Q: The target is a MoaD family protein from Vulcanisaeta, and the binder is a small designed protein.
Target sequence: MRIKVKFFGDLYELVGAFRIELETPNGLSIRDLIDLISHTFNPKFAEAVLDGDGRLRGEYVVLVNGKAIEWLNGLATKLNDNDEVVFLPPAEGG
Starting binder sequence: PIRLELVDVLGDEIDEEIERRALRFAERLLREARREGRRNAELEGPREDGIRLVAYLMPDDLDDRFVVSVVVYRGPDIKLVTYRVEE

This is the structural model for those sequences.
């Protein structure tokens, strides 16, 4: 399946691109996507977005088609063909 | 003259007032970045009425153009509006 991914701020710096398109196996989860991006582009990507327990750090935001994964299945959220995934760095405290 | 073309909106519907604020904010970032010759930049706006805007200017290698994305924070609700820079 084909998915689109966008990166901003420090995550843009780590990946080196605003957006990428990936060919992936069907049923890829957000957690699998984070590992794939780290392996493909920069191993520091997973370190930036995940803590030592493999949970999403702080206030990093992951959107699937505009919806935060906290309203889906979290890191276990499975992707579909033509999904768009956005990784946002934390906003300043608010 | 610089034109920003709306090319993507992620999230639920964005009201017309918020969209106008996002466009003006994106134009401001683009003007400032061009004045300084920057290829990438960001601008964080003040919190107003529980809304905060953060804009990012960056090249889009797939489109060989520049984009300005504005993230609209309103509590737990996050919208993303992306403009392509037209020349």
């Amino acid at each position: 399946m084909r998915i689109k991914v966008k990166f901003f701020g420090d995550l843009y710096e780590l990946v080196g691109a605003f957006r990428i398109e990936l060919e992936t196996p069907n049923g890829l989860s957000i957690r699998d996507l984070i590992d794939l991006i780290s392996h493909t582009f920069n191993p520091k990507f997973a370190e930036a977005v995940l803590d030592g327990d493999g949970r999403l750090r702080g206030e990093y935001v992951v959107l699937v088609n505009g919806k935060a994964i906290e309203w889906l299945n979290g890191l276990a959220t499975k992707l579909n063909d033509n999904d768009e995934v956005v990784f946002l760095p934390p906003a300043e405290g608010g | 003259p610089i034109r920003l073309e709306l090319v993507d909106v992620l999230g639920d519907e964005i009201d017309e007032e918020i969209e106008r604020r996002a466009l003006r904010f994106a134009e401001r970032l683009l003007r400032e970045a061009r004045r300084e010759g920057r290829r990438n930049a960001e601008l964080e706006g003040p919190r107003e009425d529980g809304i905060r805007l953060v804009a990012y200017l960056m090249p889009d290698d797939l489109d060989d153009r520049f984009v300005v994305s504005v993230v609209v924070y309103r509590g737990p609700d996050i919208k993303l509006v992306t403009y392509r820079v037209e020349e």
The structures and outcomes discussed here all come from a structure prediction model, and no experiment has checked them. The starting binder is the first template. What happens with D61N and D63L, two loop mutations made together?

A: The pair is computed to be neutral, so the template stays as it is. Asp61 only grazes the target's Gly16, and Asn61 does little more, brushing Gly16 and Ala17. Position 63 touches Arg19 lightly as either Asp or Leu. With so little contact at either position, there is probably not much to win or lose by changing the side chain.

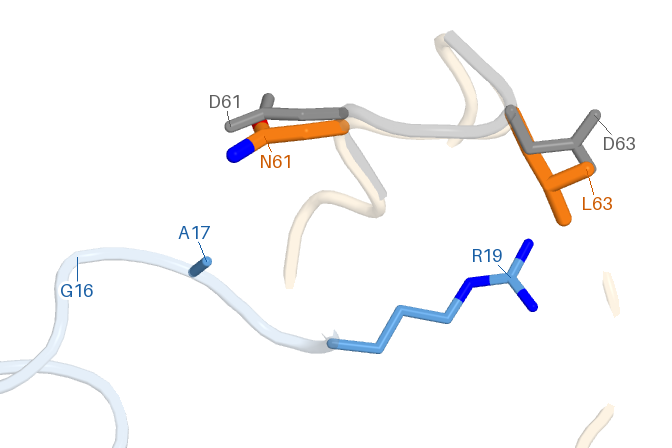
Close-up of D61N and D63L, with the old side chains in gray, the new ones in orange and the target's Gly16, Ala17 and Arg19 in blue. Here and below, any dashes link polar atoms that lie close in one sampled model; the text follows the consensus of the predictions, so the two can differ.

Q: Next, D60L on strand 3 and V67M on strand 4, in the same template?

A: This mutant is computed to be unfavorable, and neither mutation is kept. In the template, Asp60 forms a salt bridge with the target's Arg19 and also packs against Phe18. Leu60 merely skims both residues, and Met67 has a looser hold on Phe18 than Val67 had. A likely reason is charge: leucine has none to pair with Arg19. The two mutations were not separated, so the blame can't be divided.

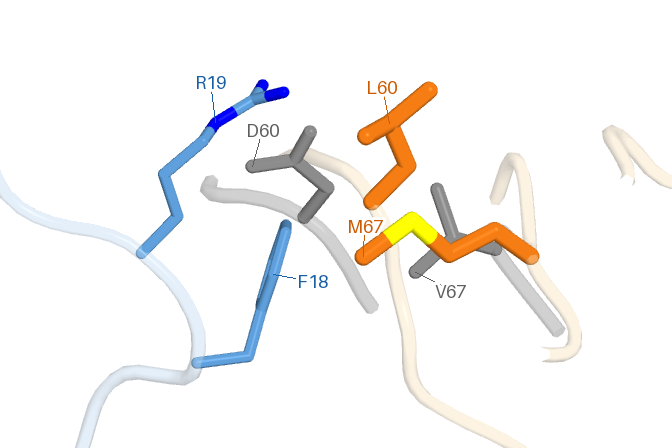
Close-up of D60L and V67M beside the target's Phe18 and Arg19.

Q: What if tryptophan goes in at two places, D60W on strand 3 and L80W on strand 5?

A: That is computed to be strongly unfavorable, and the template is unchanged. The model can't place the new side chains reliably, so only the old contacts can be read. Asp60 pairs with Arg19, while Leu80 packs against the target's Phe8 and Val86. Tryptophan is uncharged and much larger than leucine, so it may suit neither spot.

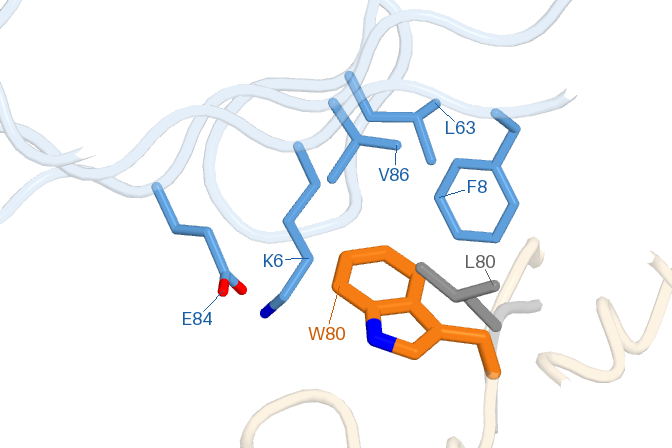
Close-up of L80W, with the target's Lys6, Phe8, Leu63, Glu84 and Val86.

Q: And E44H on strand 2 with S69I on strand 4?

A: Computed to be neutral; the template carries on without them. Glu44 packs against the target's Glu92 despite their matching negative charges, whereas His44 only brushes Ala91. Ile69 keeps Ser69's packing on Phe8 and adds Phe18. The contact lost at one position may offset the greasy contact gained at the other.

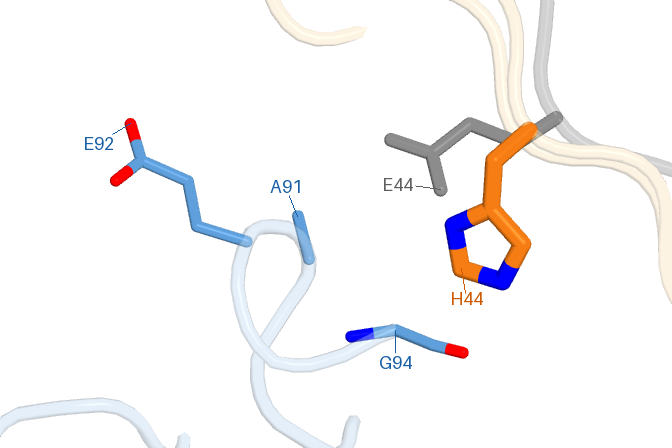
Close-up of E44H near the target's Ala91, Glu92 and Gly94.

Q: How does the template take P59M on strand 3 and V71Y on strand 4?

A: Badly: the mutant is computed to be strongly unfavorable and is dropped. Pro59 has only light contact with the target's Tyr12 and Phe18, while Val71 packs on Leu88. Neither replacement has a dependable predicted position. Tyrosine is far bulkier than valine, which may be a problem beside Leu88, but the pair can't show which mutation does the harm.

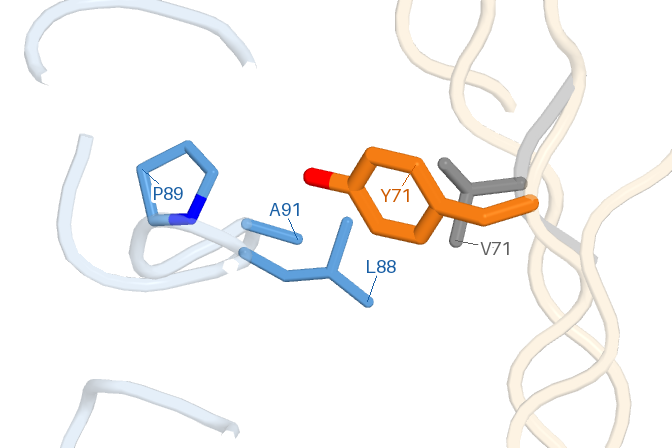
Close-up of V71Y, with the target's Leu88, Pro89 and Ala91.

Q: Now L10M on strand 1 and L80A on strand 5?

A: Together they are computed to be unfavorable, so both are left out. Met10 actually widens its contact, from the target's Glu84 alone to Leu63, Glu84 and Val86. Ala80, however, loses the steady packing that Leu80 has on Phe8 and Val86. Alanine is probably too small to cover those greasy side chains.

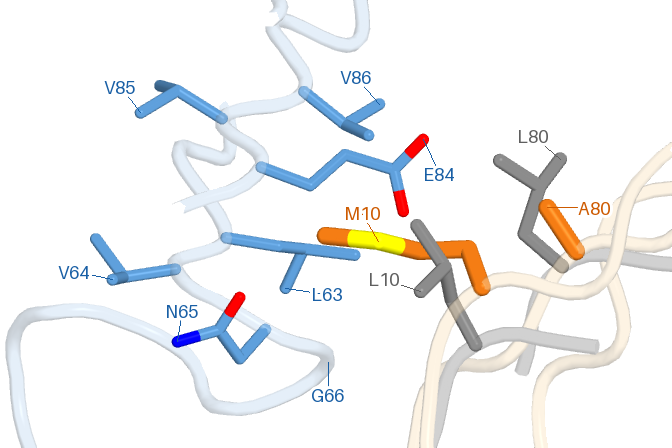
Close-up of L10M and L80A among the target's Leu63, Val64, Asn65, Gly66, Glu84, Val85 and Val86.

Q: What about E42Q on strand 2 and Y56F on strand 3?

A: The template holds its place, because this mutant is computed to be neutral. Gln42 still touches Gly9 lightly and now also brushes Glu92. Phe56 keeps Tyr56's packing on the target's Phe8 and Gly9 and adds Pro89. Both residues offer an aromatic ring, so the hydroxyl that Phe lacks seems to matter little here.

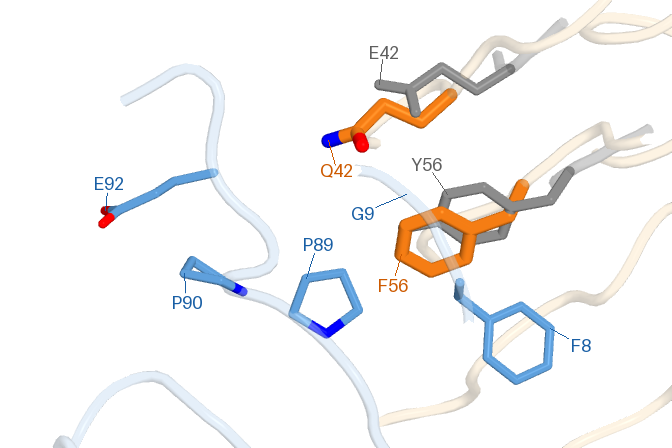
Close-up of E42Q and Y56F near the target's Phe8, Gly9, Pro89, Pro90 and Glu92.

Q: R52N on strand 3 with D61P in the loop?

A: Again the result is computed to be neutral, and nothing carries over. The side chain of Arg52 hydrogen-bonds to the backbone of the target's Glu92. The shorter Asn52 gives that up for a light touch on Glu92 and Gly94, and Pro61 has no lasting contact. The contacts alone don't explain why losing a hydrogen bond costs nothing.

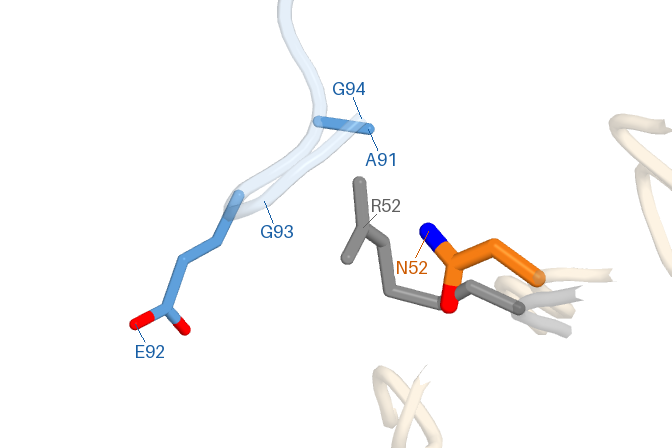
Close-up of R52N near the target's Ala91, Glu92, Gly93 and Gly94.

Q: Position 59 again, this time as P59Y, along with P76R in the loop before strand 5?

A: This mutant is computed to be strongly favorable, and P59Y and P76R both enter the template. Tyr59 forms a hydrogen bond through its backbone to the target's Tyr12, which Pro59 only brushed. Arg76 packs on Trp71, where Pro76 had no steady contact. Arginine's long side chain with its flat, charged end can lie well against an aromatic ring, which may help. How much each mutation contributes is unknown.

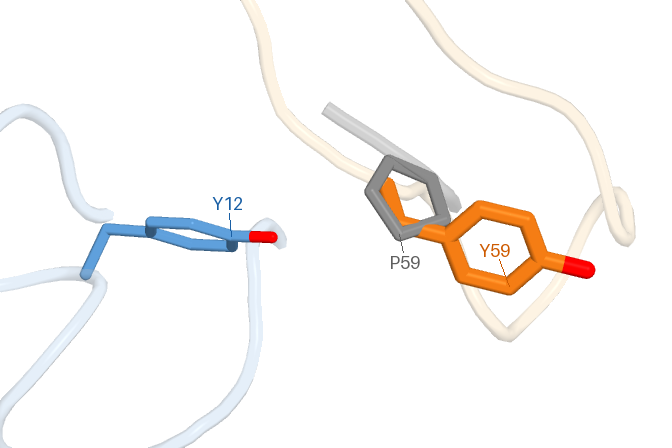
Close-up of P59Y beside the target's Tyr12.

Q: In that new template, how do L10I on strand 1 and V54A on strand 3 do?

A: They are computed to be neutral and are not kept. Leu10 now packs on the target's Gly66; Ile10 spreads into light touches on Lys6, Gly66, Glu84 and Val86. Val54 only grazes Ala91, and Ala54 loses even that. Leucine and isoleucine are alike in size and greasiness, which fits the lack of change.

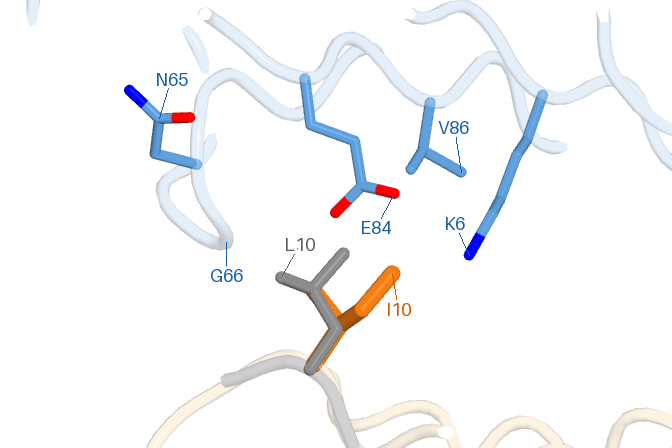
Close-up of L10I, with the target's Lys6, Asn65, Gly66, Glu84 and Val86.

Q: And a charge at the same position, L10E, joined by M58I on strand 3?

A: Computed to be unfavorable, so the template keeps Leu10 and Met58. Glu10 gains a salt bridge with the target's Lys6 but also sits close to Glu84, and that like charge may cancel the benefit. Ile58 keeps Met58's packing on Phe8, Tyr12 and Phe18. The backbone hydrogen bond from Tyr59 to Tyr12 disappears too, so the cause isn't settled.

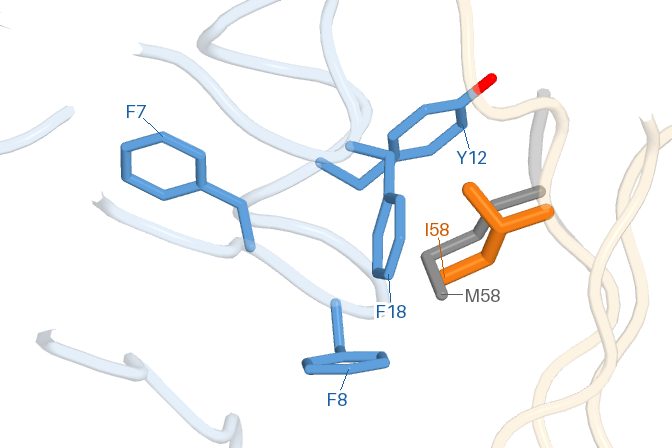
Close-up of M58I, with the target's Phe7, Phe8, Tyr12 and Phe18.

Q: E42Q returns, now with S69T on strand 4. What changes?

A: The pair is computed to be favorable, and both mutations join the template. Gln42 touches Gly9 as lightly as Glu42 did. Thr69 packs on the target's Phe8, as Ser69 did, but brings an extra methyl group that may cover the ring better. That is only a suggestion, since the list of contacts hardly changes.

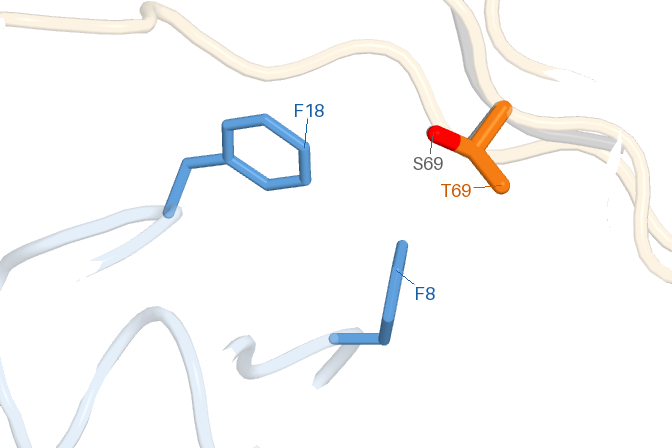
Close-up of S69T beside the target's Phe8 and Phe18.

Q: With those in place, what do E19R on helix 1 and E44V on strand 2 do?

A: Very little: the mutant is computed to be neutral and is set aside. Position 19 has no steady contact with the target as either Glu or Arg. Glu44 lightly touches Ala91 and Glu92, while Val44 packs on Gly93 instead. One modest contact seems to replace another.

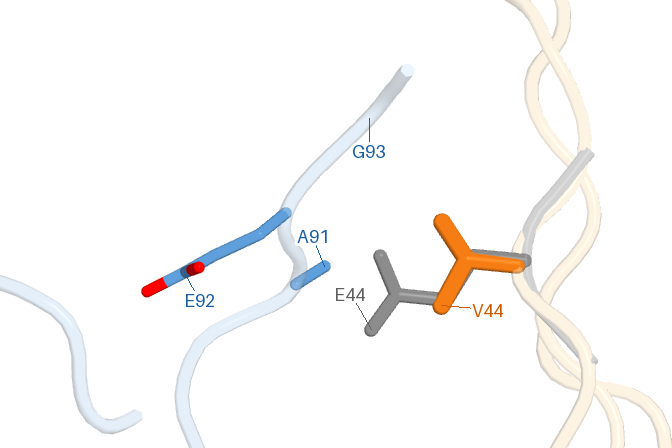
Close-up of E44V near the target's Ala91, Glu92 and Gly93.

Q: Two phenylalanines on strand 3, R52F and Y56F?

A: They too are computed to be neutral, leaving the template alone. Arg52 packs on the target's Gly93, and Phe52 extends that to Ala91 and Glu92. Phe56 packs on Phe8, Gly9 and Pro89 just as Tyr56 does. Why the broader contact at 52 brings no predicted gain isn't clear from the contacts.

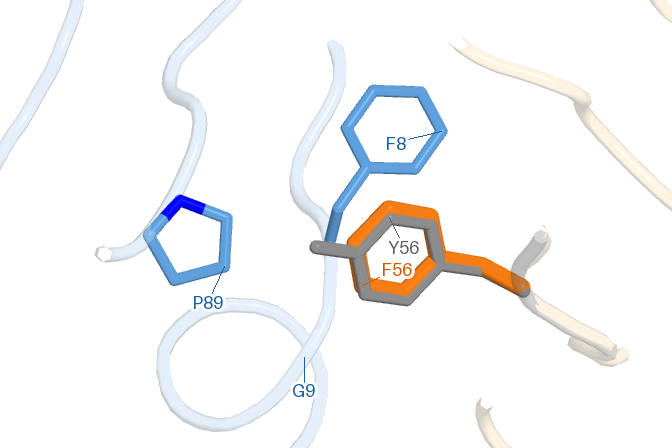
Close-up of Y56F against the target's Phe8, Gly9 and Pro89.

Q: Staying on strand 3, what about M58Q with Y59F?

A: This mutant is computed to be favorable, so Gln58 and Phe59 become part of the template. Gln58 gives up Met58's packing on Phe18 but keeps Phe8 and Tyr12, and its side chain hydrogen-bonds to the backbone of the target's Phe7 and Gly9. Methionine has no comparable polar group, which may explain the gain. Phe59 retains the backbone hydrogen bond to Tyr12, and the binder's Asn40 adds another to that same tyrosine.

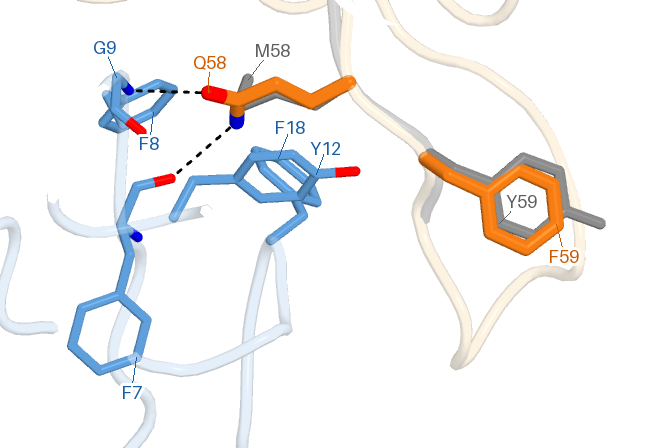
Close-up of M58Q and Y59F, with the target's Phe7, Phe8, Gly9, Tyr12 and Phe18.

Q: R47N in a loop and V67H on strand 4?

A: Computed to be unfavorable; neither is adopted. Position 47 has no steady contact before or after. His67 still packs on the target's Phe18, as Val67 does, but histidine is more polar and may suit that greasy ring less well.

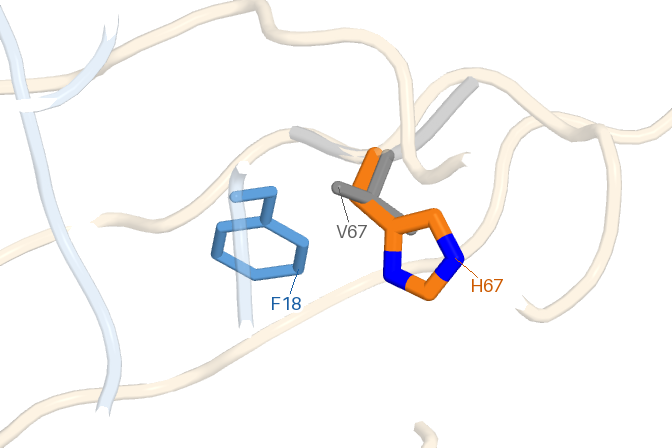
Close-up of V67H beside the target's Phe18.

Q: And Q58M with T69S, which puts back two earlier residues?

A: The reversal is computed to be unfavorable, so Gln58 and Thr69 stay. Met58 recovers packing on the target's Phe18 but loses the hydrogen bonds to the backbone of Phe7 and Gly9. Ser69 still packs on Phe8, without threonine's methyl group. Both losses fit the earlier gains, though the pair doesn't say which weighs more.

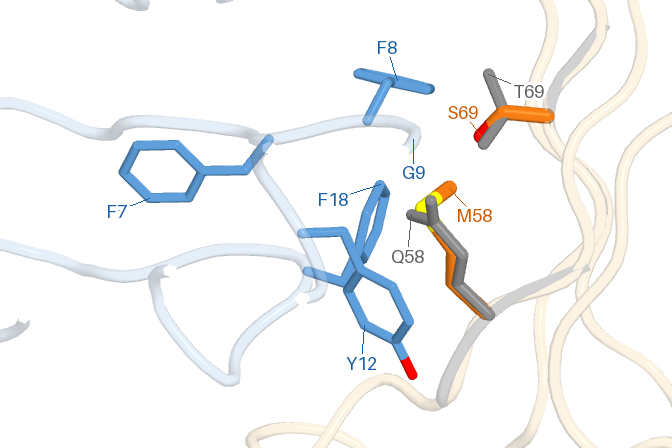
Close-up of Q58M and T69S, with the target's Phe7, Phe8, Gly9, Tyr12 and Phe18.

Q: Which design is the best overall, then?

A: It is the template with E42Q, M58Q, P59F, S69T and P76R, computed to be strongly favorable against the starting binder.
Final binder sequence: PIRLELVDVLGDEIDEEIERRALRFAERLLREARREGRRNAQLEGPREDGIRLVAYLQFDDLDDRFVVTVVVYRGRDIKLVTYRVEE

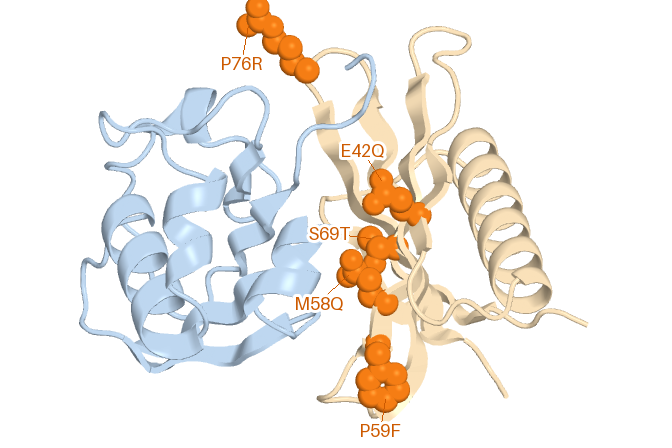
The whole final complex, with the target in pale blue, the binder in pale orange and the side chains that differ from the start as orange spheres.

Q: What does this target want from a binder?

A: The predictions favor a greasy core with well-placed polar contacts around it. Leu80 fits against Phe8 and Val86, and both the smaller Ala and the larger Trp appear only in unfavorable mutants. Val67 suits Phe18 better than Met or His seems to, and Val71 suits Leu88, where Tyr is suspect. Position 69 does well with Thr on Phe8, and position 56 needs an aromatic ring, either Tyr or Phe.

Among the polar positions, Asp60 should stay to pair with Arg19, since both uncharged replacements came out unfavorable, though always with a partner mutation. Asp8 pairs with Lys6 but was never varied. Gln58 is favored for reaching the backbone of Phe7 and Gly9, Tyr or Phe at 59 for the backbone hydrogen bond to Tyr12, and Arg76 for packing on Trp71.

Position 10 is best kept greasy, because a negative charge there lies close to Glu84. Positions 44 and 52 tolerate varied side chains, so they look like poor places to seek large gains. Most mutations were tested in pairs, so these preferences remain provisional, and whether any of these designs really binds is unknown.